# A nanobody against a Pseudoalteromonas adhesin domain

## The starting interface

We begin with a nanobody modelled against an adhesin domain-containing protein from Pseudoalteromonas.

Starting nanobody: QVQLVESGGGLVQPGRSLRLSCAASGYKHPLYYAAWYRQAPGKQRELVASIIFDDSTNYADSVKGRFTISRDNGKNTVYLQMNSLKPEDTAVYYCNVLSSRYWGQGTQVTVSS

Target: MKKVALVLALSAAAMTAQAEESKTITASFPSNSLAELEVDIAVGKIDLQTYNGDTIEVEILVEPKESDSWFGKPDVSEATLNSNTSGDKLSLEINSDDYELSWQVKVPVNLALDVEVGVGKIDIQDLNNSADLEVGVGKIKIETTTTDFKKVSLDSGVGKTAMSGFGNVETSEKSMVGSTTDYRGQGQYSIDAEVGVGNIRLRRD

Here is the predicted structure of the unmutated complex.
């Protein structure tokens, strides 16, 4: 009886030999020994929400990157999530740069964040820890209910930076095309966000 | 771990040329934004040149027509060709990748008779 159920599942997987249009990867990681989450994305986006919990919950939609070549679509069925723990840091990435990725992440509030995206965007809801964020081309959007931060540094090589909901924010144009926003306050955590080309916005709700 | 290493500085006479290089190791993405800055003794660090992913460039007025920024994403390297050097170009030159996040340790350029 157990063999019949296993055979049906394997037969269904074997009958889908052609390339898939998309793949969803889900994962859950205990956070009790962790202090930092690191994510690296070549092309795509990450929507990250902090919460009071003790697991990191990850859902990733994997799609082929847009291509003019009808022979060269990457096979999304081969996408795998790589994870590595070094000390108290968990590092996550997909095994290839050939995909367009959409990450949905729930992360406990006690973890600091280190997120890199080559082309795309970072969207963080309710940031309640330190964050080190970078996007090569695209945007970073941060929302927080935290009352204050120790330091915030937002920097765009070409584009705009803005920080709202806080007093004594300093925003400057950098070389006519870029922007920096700097803030020092009385909070515990620090934000460092950088975009090569694009915009950064931090808003307190 | 990202490391930026500048090279190509030195002592030269006015009117001569130098080419600076900055090799970026450990940086996982193409150089979508790269820049050269310089800092003379007693002065603030100033932007010299920047280049973005579509090869658009921006130059300080004091170097336009004399300096050229370029990059080679295959080698993750940024270059600054400095022609017609003047004593006022004397400074430590720093490369920068991703706006202000990654900096090299700098290379000295001295233009003196």
């Amino acid at each position: 009886m157990k063999k019949v159920a296993l055979v049906l599942a394997l037969s269904a997987a074997a009958m889908t030999a052609q390339a898939e249009e998309s793949k969803t990867i889900t994962a859950s990681f205990p956070s009790n020994s962790l202090a930092e989450l690191e994510v690296d994305i070549a092309v795509g986006k990450i929507d990250l929400q902090t919460y009071n919990g003790d697991t990191i919950e990850v859902e990733i939609l994997v799609e082929p990157k847009e291509s003019d070549s009808w022979f060269g679509k990457p096979d999304v069925s081969e996408a795998t999530l790589n994870s590595n723990t070094s000390g108290d840091k968990l590092s996550l990435e997909i095994n290839s740069d050939d995909y367009e990725l959409s990450w949905q992440v729930k992360v406990p509030v006690n973890l600091a964040l280190d997120v890199e995206v080559g082309v795309g965007k970072i969207d963080i809801q309710d940031l309640n820890n330190s964050a080190d964020l970078e996007v090569g081309v695209g945007k970073i959007k941060i929302e927080t209910t935290t009352t204050d931060f120790k330091k915030v540094s937002l920097d765009s090589g070409v584009g705009k930076t803005a920080m709202s909901g806080f007093g004594n924010v300093e925003t400057s144009e950098k070389s006519m095309v870029g922007s920096t926003t700097d803030y020092r306050g009385q909070g515990q955590y620090s934000i460092d966000a950088e975009v090569g080309v694009g915009n950064i916005r931090l808003r307190r709700d | 771990q990202v490391q930026l290493v500048e090279s190509g500085g030195g002592l030269v006479q006015p009117g001569r040329s130098l080419r600076l290089s900055c090799a970026a190791s450990g940086y996982k993405h193409p150089l979508y934004y790269a820049a050269w800055y310089r800092q003379a003794p007693g002065k603030q660090r100033e932007l010299v040149a920047s280049i973005i992913f579509d090869d658009s460039t921006n130059y300080a007025d004091s170097v336009k027509g004399r300096f050229t920024i370029s990059r080679d994403n295959g080698k993750n390297t940024v270059y600054l060709q400095m022609n017609s050097l003047k004593p006022e170009d004397t400074a430590v030159y720093y490369c920068n990748v991703l706006s202000s996040r990654y900096w090299g340790q700098g290379t000295q350029v001295t233009v003196s008779s």

Every structure and outcome here was computed from models of the interface, and none was measured. Numbering runs sequentially along each chain, without an antibody scheme.

The nanobody lay across glycine- and valine-rich loops and the acidic strands beside them. From CDR1, Lys28 and His29 reached the target's Asp40, while Tyr32 and Tyr33 covered the loops. From CDR2, Ile52 and Phe53 met the target's Val197. CDR3, from Leu98 to Tyr102, made largely polar contacts along the acidic strands. Each variant was compared with the best design so far, which we will call the template.

## The loop-facing aromatics and CDR3

The first variant was Y32N/Y33P/L98V. Tyr32 had packed on the target's Gly118, Val119, Gly136 and Val137, Tyr33 on Gly157, Val158 and Gly196, and Leu98 on Glu134 and Val195. The combination was predicted to be severely damaging, and no reliable pose emerged. Shrinking all three side chains probably removed too much packing, though their shares cannot be separated.

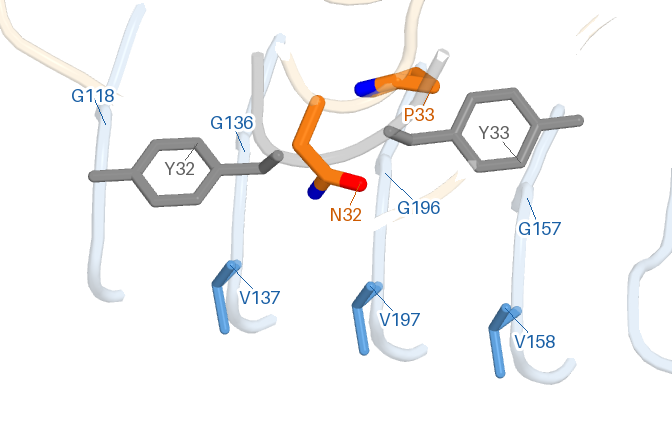
Y32N/Y33P near the target's Gly118, Val137 and Val158, with old side chains gray, new ones orange and target residues blue. Each close-up shows one of several predicted models, with close polar atoms joined by dashes; a bond that most other predictions lack is treated as absent in the text.

L98S changed only the leucine that lay against the target's Glu134 and Val195. Predicted binding was weaker. Serine found no lasting contact, and the pose shifted, taking the binder's Tyr32 off the target's Gly136 and Val137. A small polar group seems a poor replacement for leucine's hydrocarbon surface.

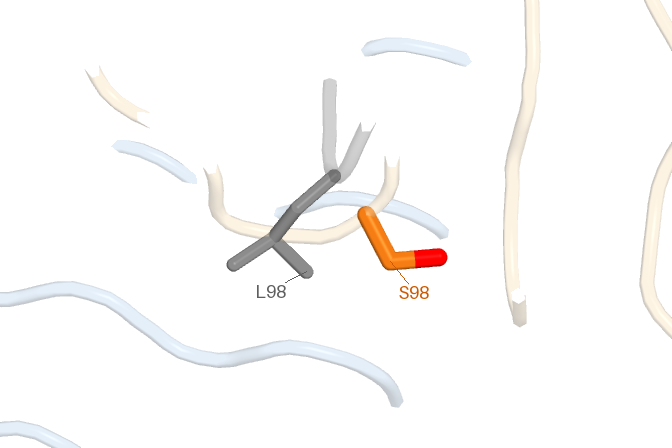
L98S with the designs superimposed and no target residue near enough to draw.

Y32H/S99T/R101H altered the loop-covering Tyr32 and two polar residues. Ser99 had hydrogen-bonded to the target's Asp155, Lys174 and Gly157 backbone, and Arg101 had formed salt bridges with Asp132, Glu134 and Asp192. Predicted binding fell sharply, with no dependable pose. Histidine is shorter than arginine and mostly neutral, so lost charge pairing may have contributed.

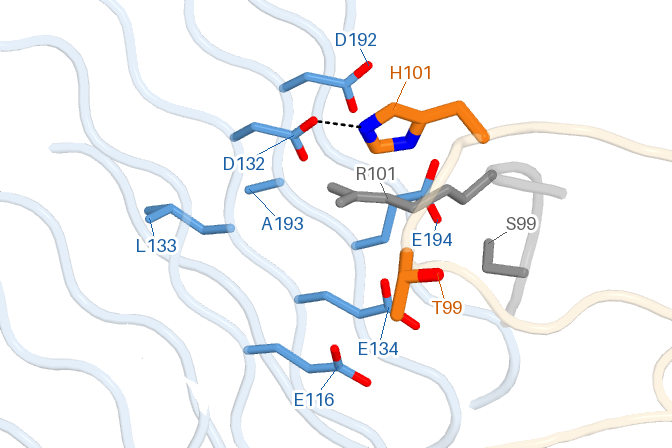
R101H and S99T beside the target's Asp132, Glu134, Asp192 and Glu194.

In F53V/L98N/S100P, Leu98 changed along with Phe53, which had rested on the target's Val137 and Val197, and Ser100, which had hydrogen-bonded to Asp155 and Glu194. This was predicted to be damaging. In a shifted pose, Pro100 packed on the target's Glu194 and Val195, but the binder's Val53 and Asn98 only grazed the surface. Their lost packing is one plausible cause.

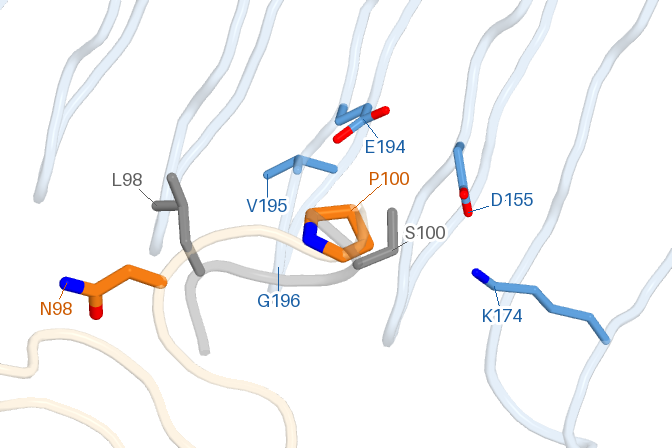
S100P and L98N, superimposed on the template, near the target's Asp155, Glu194 and Val195.

Y33W enlarged the ring that sat on the target's Gly157, Val158 and Gly196. Predicted binding was much weaker, and the complex could not be modelled with confidence. Tryptophan may be too broad for this spot, so being aromatic was apparently not enough.

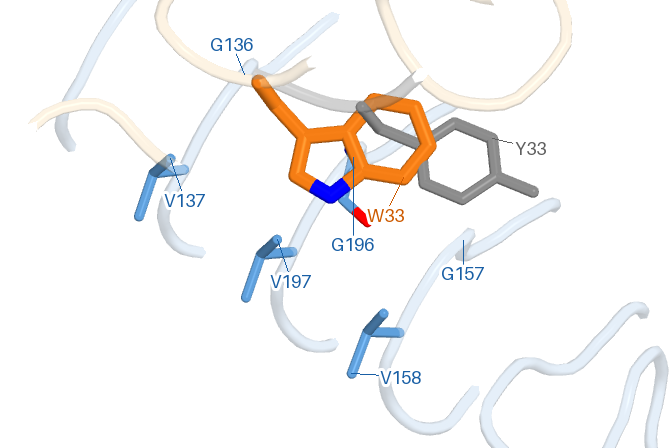
Y33W among the target's Gly157, Val158, Gly196 and Val197.

F53L/N58I/S100P replaced the valine-facing Phe53, the hydrogen-bonding Ser100, and Asn58, which had brushed the target's Ser175, Met176 and Val177. The result was weaker predicted binding. The pose moved, bringing Ile58 onto the target's Val158 and Pro100 onto Glu116, while the binder's Leu53 had no steady partner. The new packing apparently did not repay what was lost.

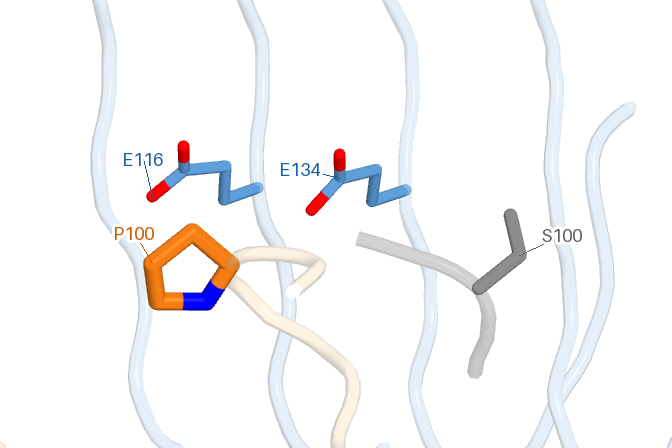
S100P, superimposed on the template, beside the target's Glu116 and Glu134.

Y32W/S100Y put larger aromatics in place of Tyr32, on the target's Gly118 and Gly136 loops, and Ser100, beside Asp155 and Glu194. The pair was predicted to be highly damaging and gave no trustworthy pose. Either ring could have crowded the interface.

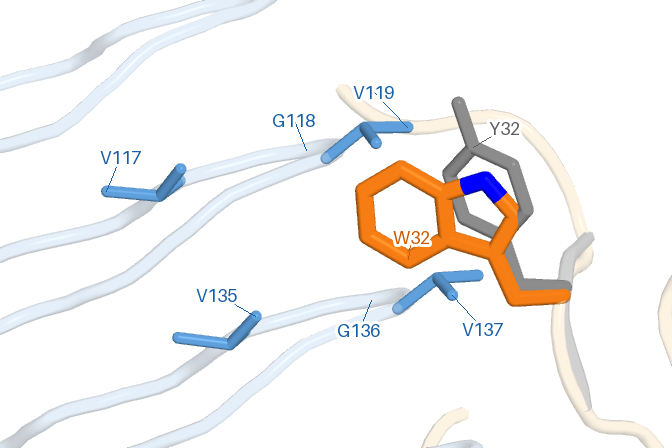
Y32W, overlaid on the template, near the target's Gly118, Val119, Gly136 and Val137.

Y32Q changed that same tyrosine alone, where it spanned the target's Gly118, Val119, Gly136 and Val137. Predicted binding dropped steeply, again without a reliable pose. Glycine leaves the backbone exposed for a flat ring to lie on, and a flexible, polar glutamine probably cannot cover it as well.

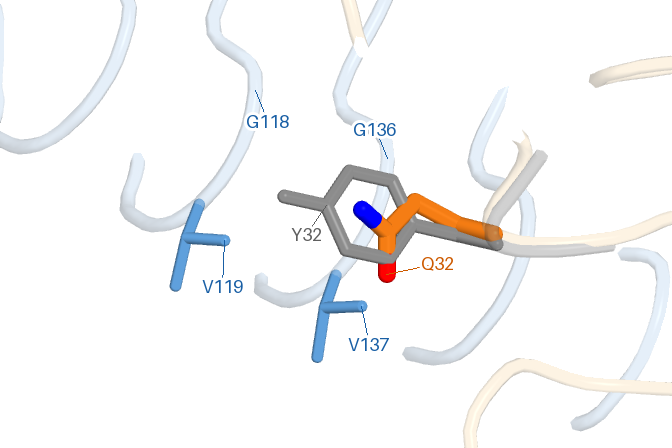
Y32Q, overlaid on the template, by the target's Gly118, Val119, Gly136 and Val137.

## CDR2 and the target's valines

F53G removed the side chain that had packed on the target's Val137 and Val197. The substitution was predicted to be damaging. Glycine made no steady contact, suggesting that the ring supplied useful hydrophobic cover in this pose.

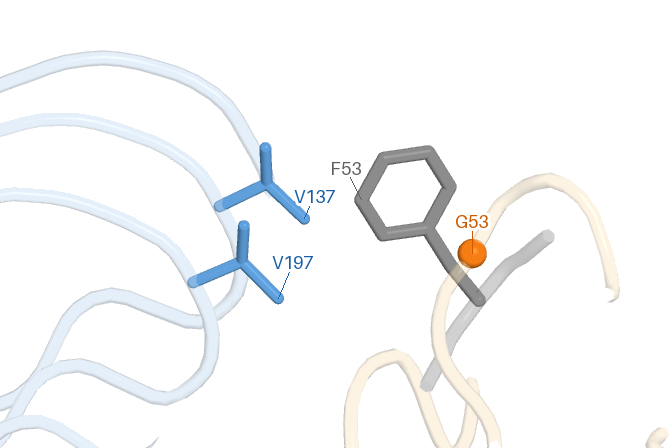
F53G opposite the target's Val137 and Val197.

F53L offered those same target valines a leucine instead of the ring. Predicted binding was far weaker, and no pose was convincing. Hydrophobicity alone seemed insufficient, but the contacts do not explain why this fared worse than glycine, or than the earlier combination containing F53L.

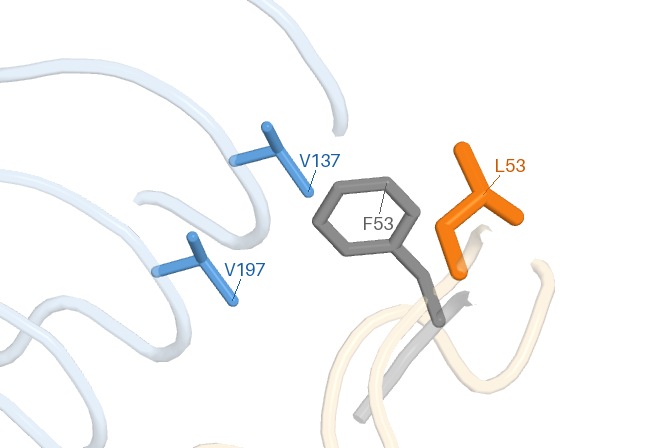
F53L facing the target's Val137 and Val197.

## CDR3, the acidic strands and neighbouring CDR2

S99P replaced the serine that had hydrogen-bonded to the target's Asp155, Lys174 and Gly157 backbone. It was predicted to be advantageous and became the template. The pose shifted, and Pro99 packed on a different patch, the target's Glu116, Val117, Gly118 and Glu134. The binder's His29 gained a hydrogen bond to the target's Asp97, and Tyr33 reached Gly136 as Tyr32 left it. Proline restricts the backbone and may have held CDR3 in a shape suited to this placement.

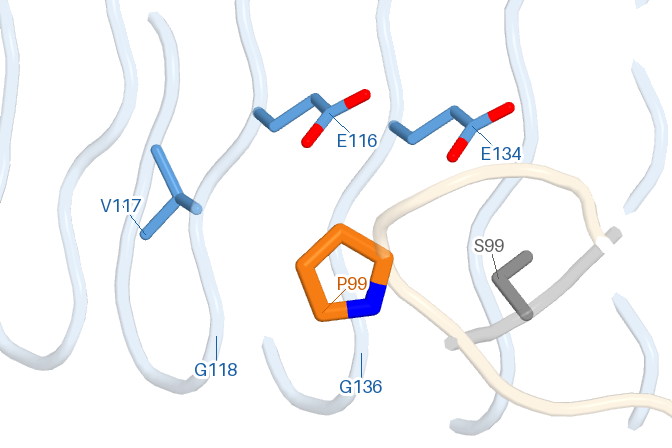
S99P, with the designs superimposed, near the target's Glu116, Val117, Gly118 and Glu134.

On that template came I52T/S100P. Ile52 had been packing on the target's Val137 and Val197, and the Ser100 backbone had been bonded to Glu134. Predicted binding grew stronger, and both substitutions were carried forward. Thr52, branched like isoleucine, kept both valine contacts. Pro100 met the target's Glu116, and the binder's Leu98 gained packing on Glu134, Val135 and Gly136, although Arg101 lost its salt bridge to the target's Asp132. S100P had appeared in weaker variants before, so its effect may depend on context, and neither substitution can take sole credit.

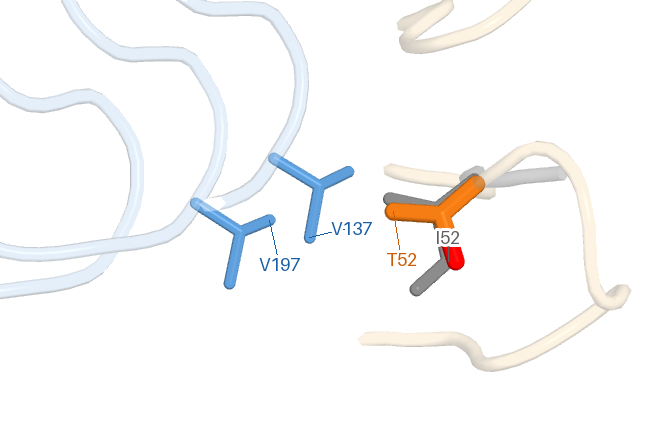
I52T against the target's Val137 and Val197.

R101W exchanged an arginine that now formed a salt bridge with the target's Glu194 and a backbone hydrogen bond with Glu134. The exchange was predicted to be damaging. Tryptophan kept the backbone bond and packed on Glu194, but could not pair with its charge. That loss probably outweighed the salt bridges that the binder's Lys28 gained with the target's Asp40 and Glu93.

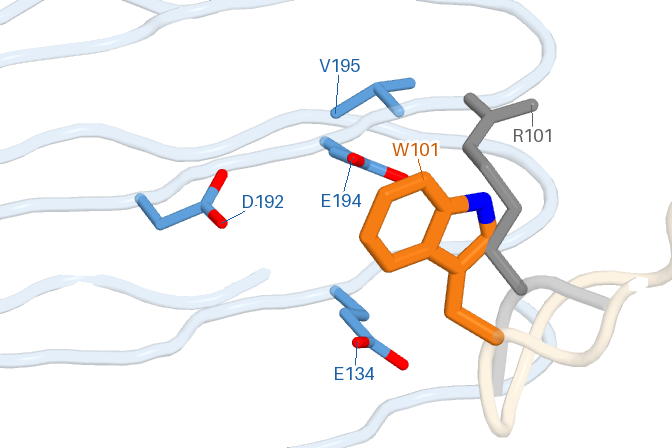
R101W beside the target's Glu134, Asp192, Glu194 and Val195.

F53I/D55G/R101K changed the same arginine, together with Phe53, by now on the target's Val119 and Val137, and Asp55, which had no regular contact. Stronger predicted binding made this the new template. Lys101 preserved the salt bridge to the target's Glu194 and the backbone bond to Glu134, while Ile53 only skimmed Val119 and Gly55 stayed clear. The binder's His29 regained a hydrogen bond to the target's Asp40, and Leu98 gave up its recently gained packing. Removing an aspartate near an acidic target may have helped, but no substitution was isolated. The ring at position 53 was evidently dispensable in this setting.

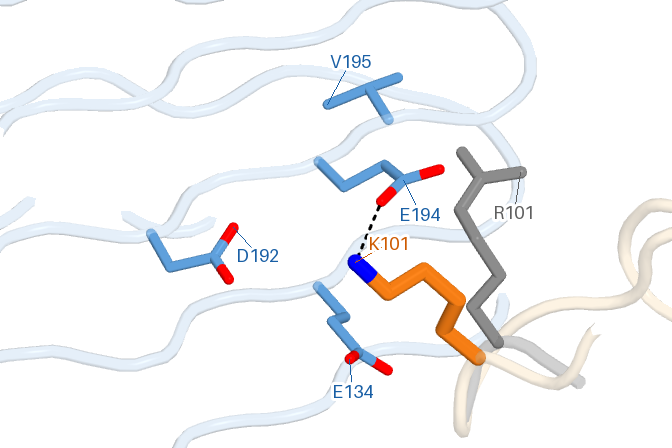
R101K near the target's Glu134, Asp192, Glu194 and Val195.

S50L/K101S replaced Ser50, in faint contact with the target's Val158, and the lysine paired with Glu194. Predicted binding weakened. Leu50 packed on the target's Val158 and Val197, and Ser101 hydrogen-bonded to Glu194, but the salt bridge was gone. As with tryptophan, this suggests a preference for positive charge at position 101, though Leu50 may share responsibility.

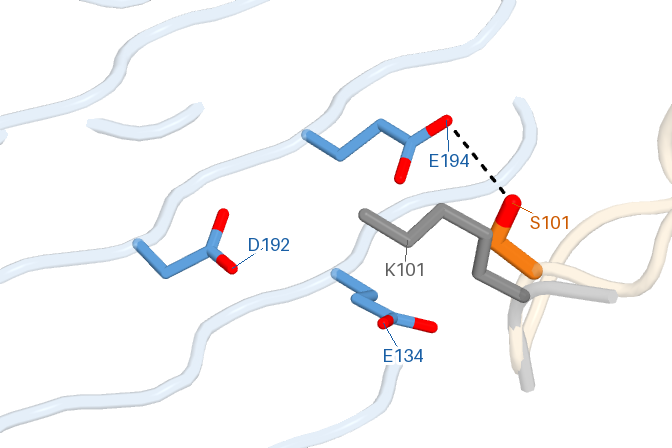
K101S alongside the target's Glu134, Asp192 and Glu194.

## CDR1 and CDR3 over the glycine-rich loops

Y32S/Y33S/P99L came next. In the template, Tyr32 lay on the target's Ala42, Gly118 and Val119, Tyr33 on Gly136, Gly196 and Val197, and Pro99 on Glu116, Gly118 and Glu134. The variant was predicted to be very damaging, with no credible pose. It probably sacrificed both aromatic cover and CDR3 rigidity.

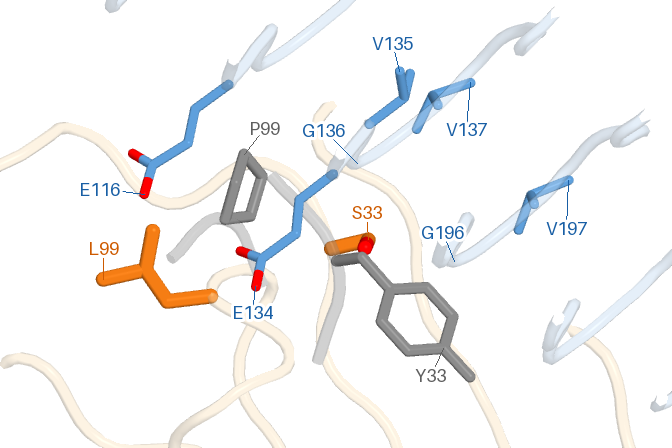
P99L and Y33S, overlaid on the template, near the target's Glu116, Glu134, Gly136 and Val197.

L98P/P100R altered Leu98, now on the target's Glu194, Val195 and Gly196, and Pro100, which lightly touched Glu116 and Glu134. Predicted binding was much weaker. Arg100 formed a salt bridge with the target's Asp155, but Pro98 made only glancing contact. The binder's Pro99 also left the target's Glu116 and Gly118, and Lys101 lost its backbone bond to Glu134. One new charge pair seemingly could not offset a disturbed CDR3.

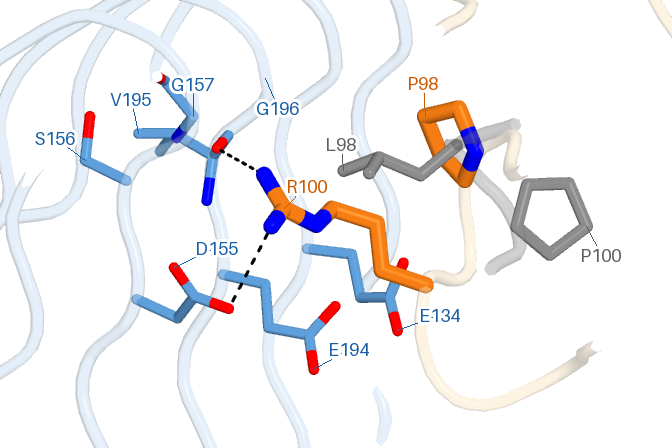
L98P/P100R, superimposed on the template, near the target's Glu134, Asp155, Glu194 and Val195.

Y33A trimmed the tyrosine lying on the target's Gly136, Gly196 and Val197 to a methyl group. This was predicted to be damaging. Alanine reached only Gly136. Together with the earlier tryptophan result, this suggests that tyrosine was about the right size for the site.

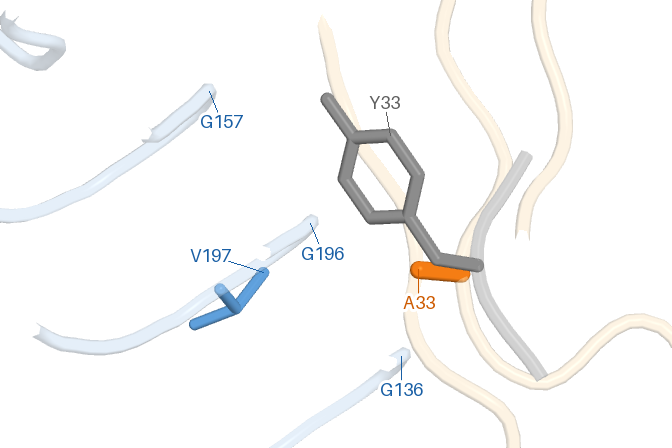
Y33A by the target's Gly136, Gly157, Gly196 and Val197.

## What this target wants from a binder

The best design carried I52T/F53I/D55G/S99P/S100P/R101K. Its predicted binding was far stronger than the starting design's, and its interface was modelled with confidence.

Final nanobody: QVQLVESGGGLVQPGRSLRLSCAASGYKHPLYYAAWYRQAPGKQRELVASITIDGSTNYADSVKGRFTISRDNGKNTVYLQMNSLKPEDTAVYYCNVLPPKYWGQGTQVTVSS

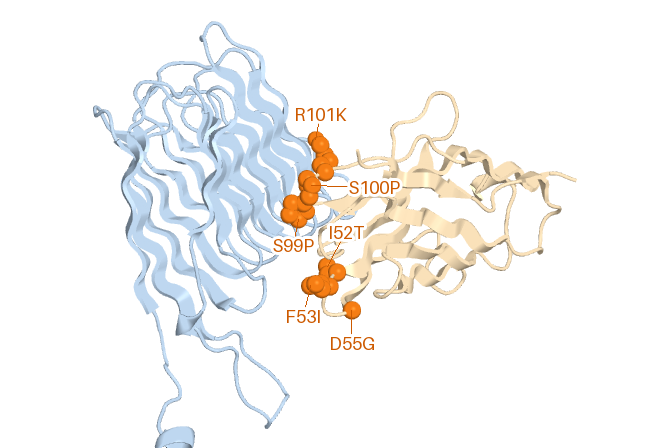
The final complex, with the target pale blue, the binder pale orange and side chains that differ from the start as orange spheres.

The predictions favored tyrosines at binder positions 32 and 33 to cover the target's glycine- and valine-rich loops. In CDR3 they favored leucine at 98 against the target's Glu194 to Gly196, proline at 99 against Glu116, Gly118 and Glu134, and a positive side chain at 101 to pair with Glu194. Pro99 was the only gain traced to a single substitution, and Pro100 was favored only in combination.

Around this core, a branched residue at binder position 52 covered the target's Val137 and Val197. His29 bonded to the target's Asp40, and the binder's Asn58 and Asp61 packed on the target's Val158 and Met176, respectively. The needs of position 53 appeared to depend on the pose and accompanying substitutions.

The predictions argued against shrinking or enlarging either tyrosine, putting a small polar residue or proline at 98, and removing the charge at 101. They also gave little reward for a new contact that came at the expense of this core.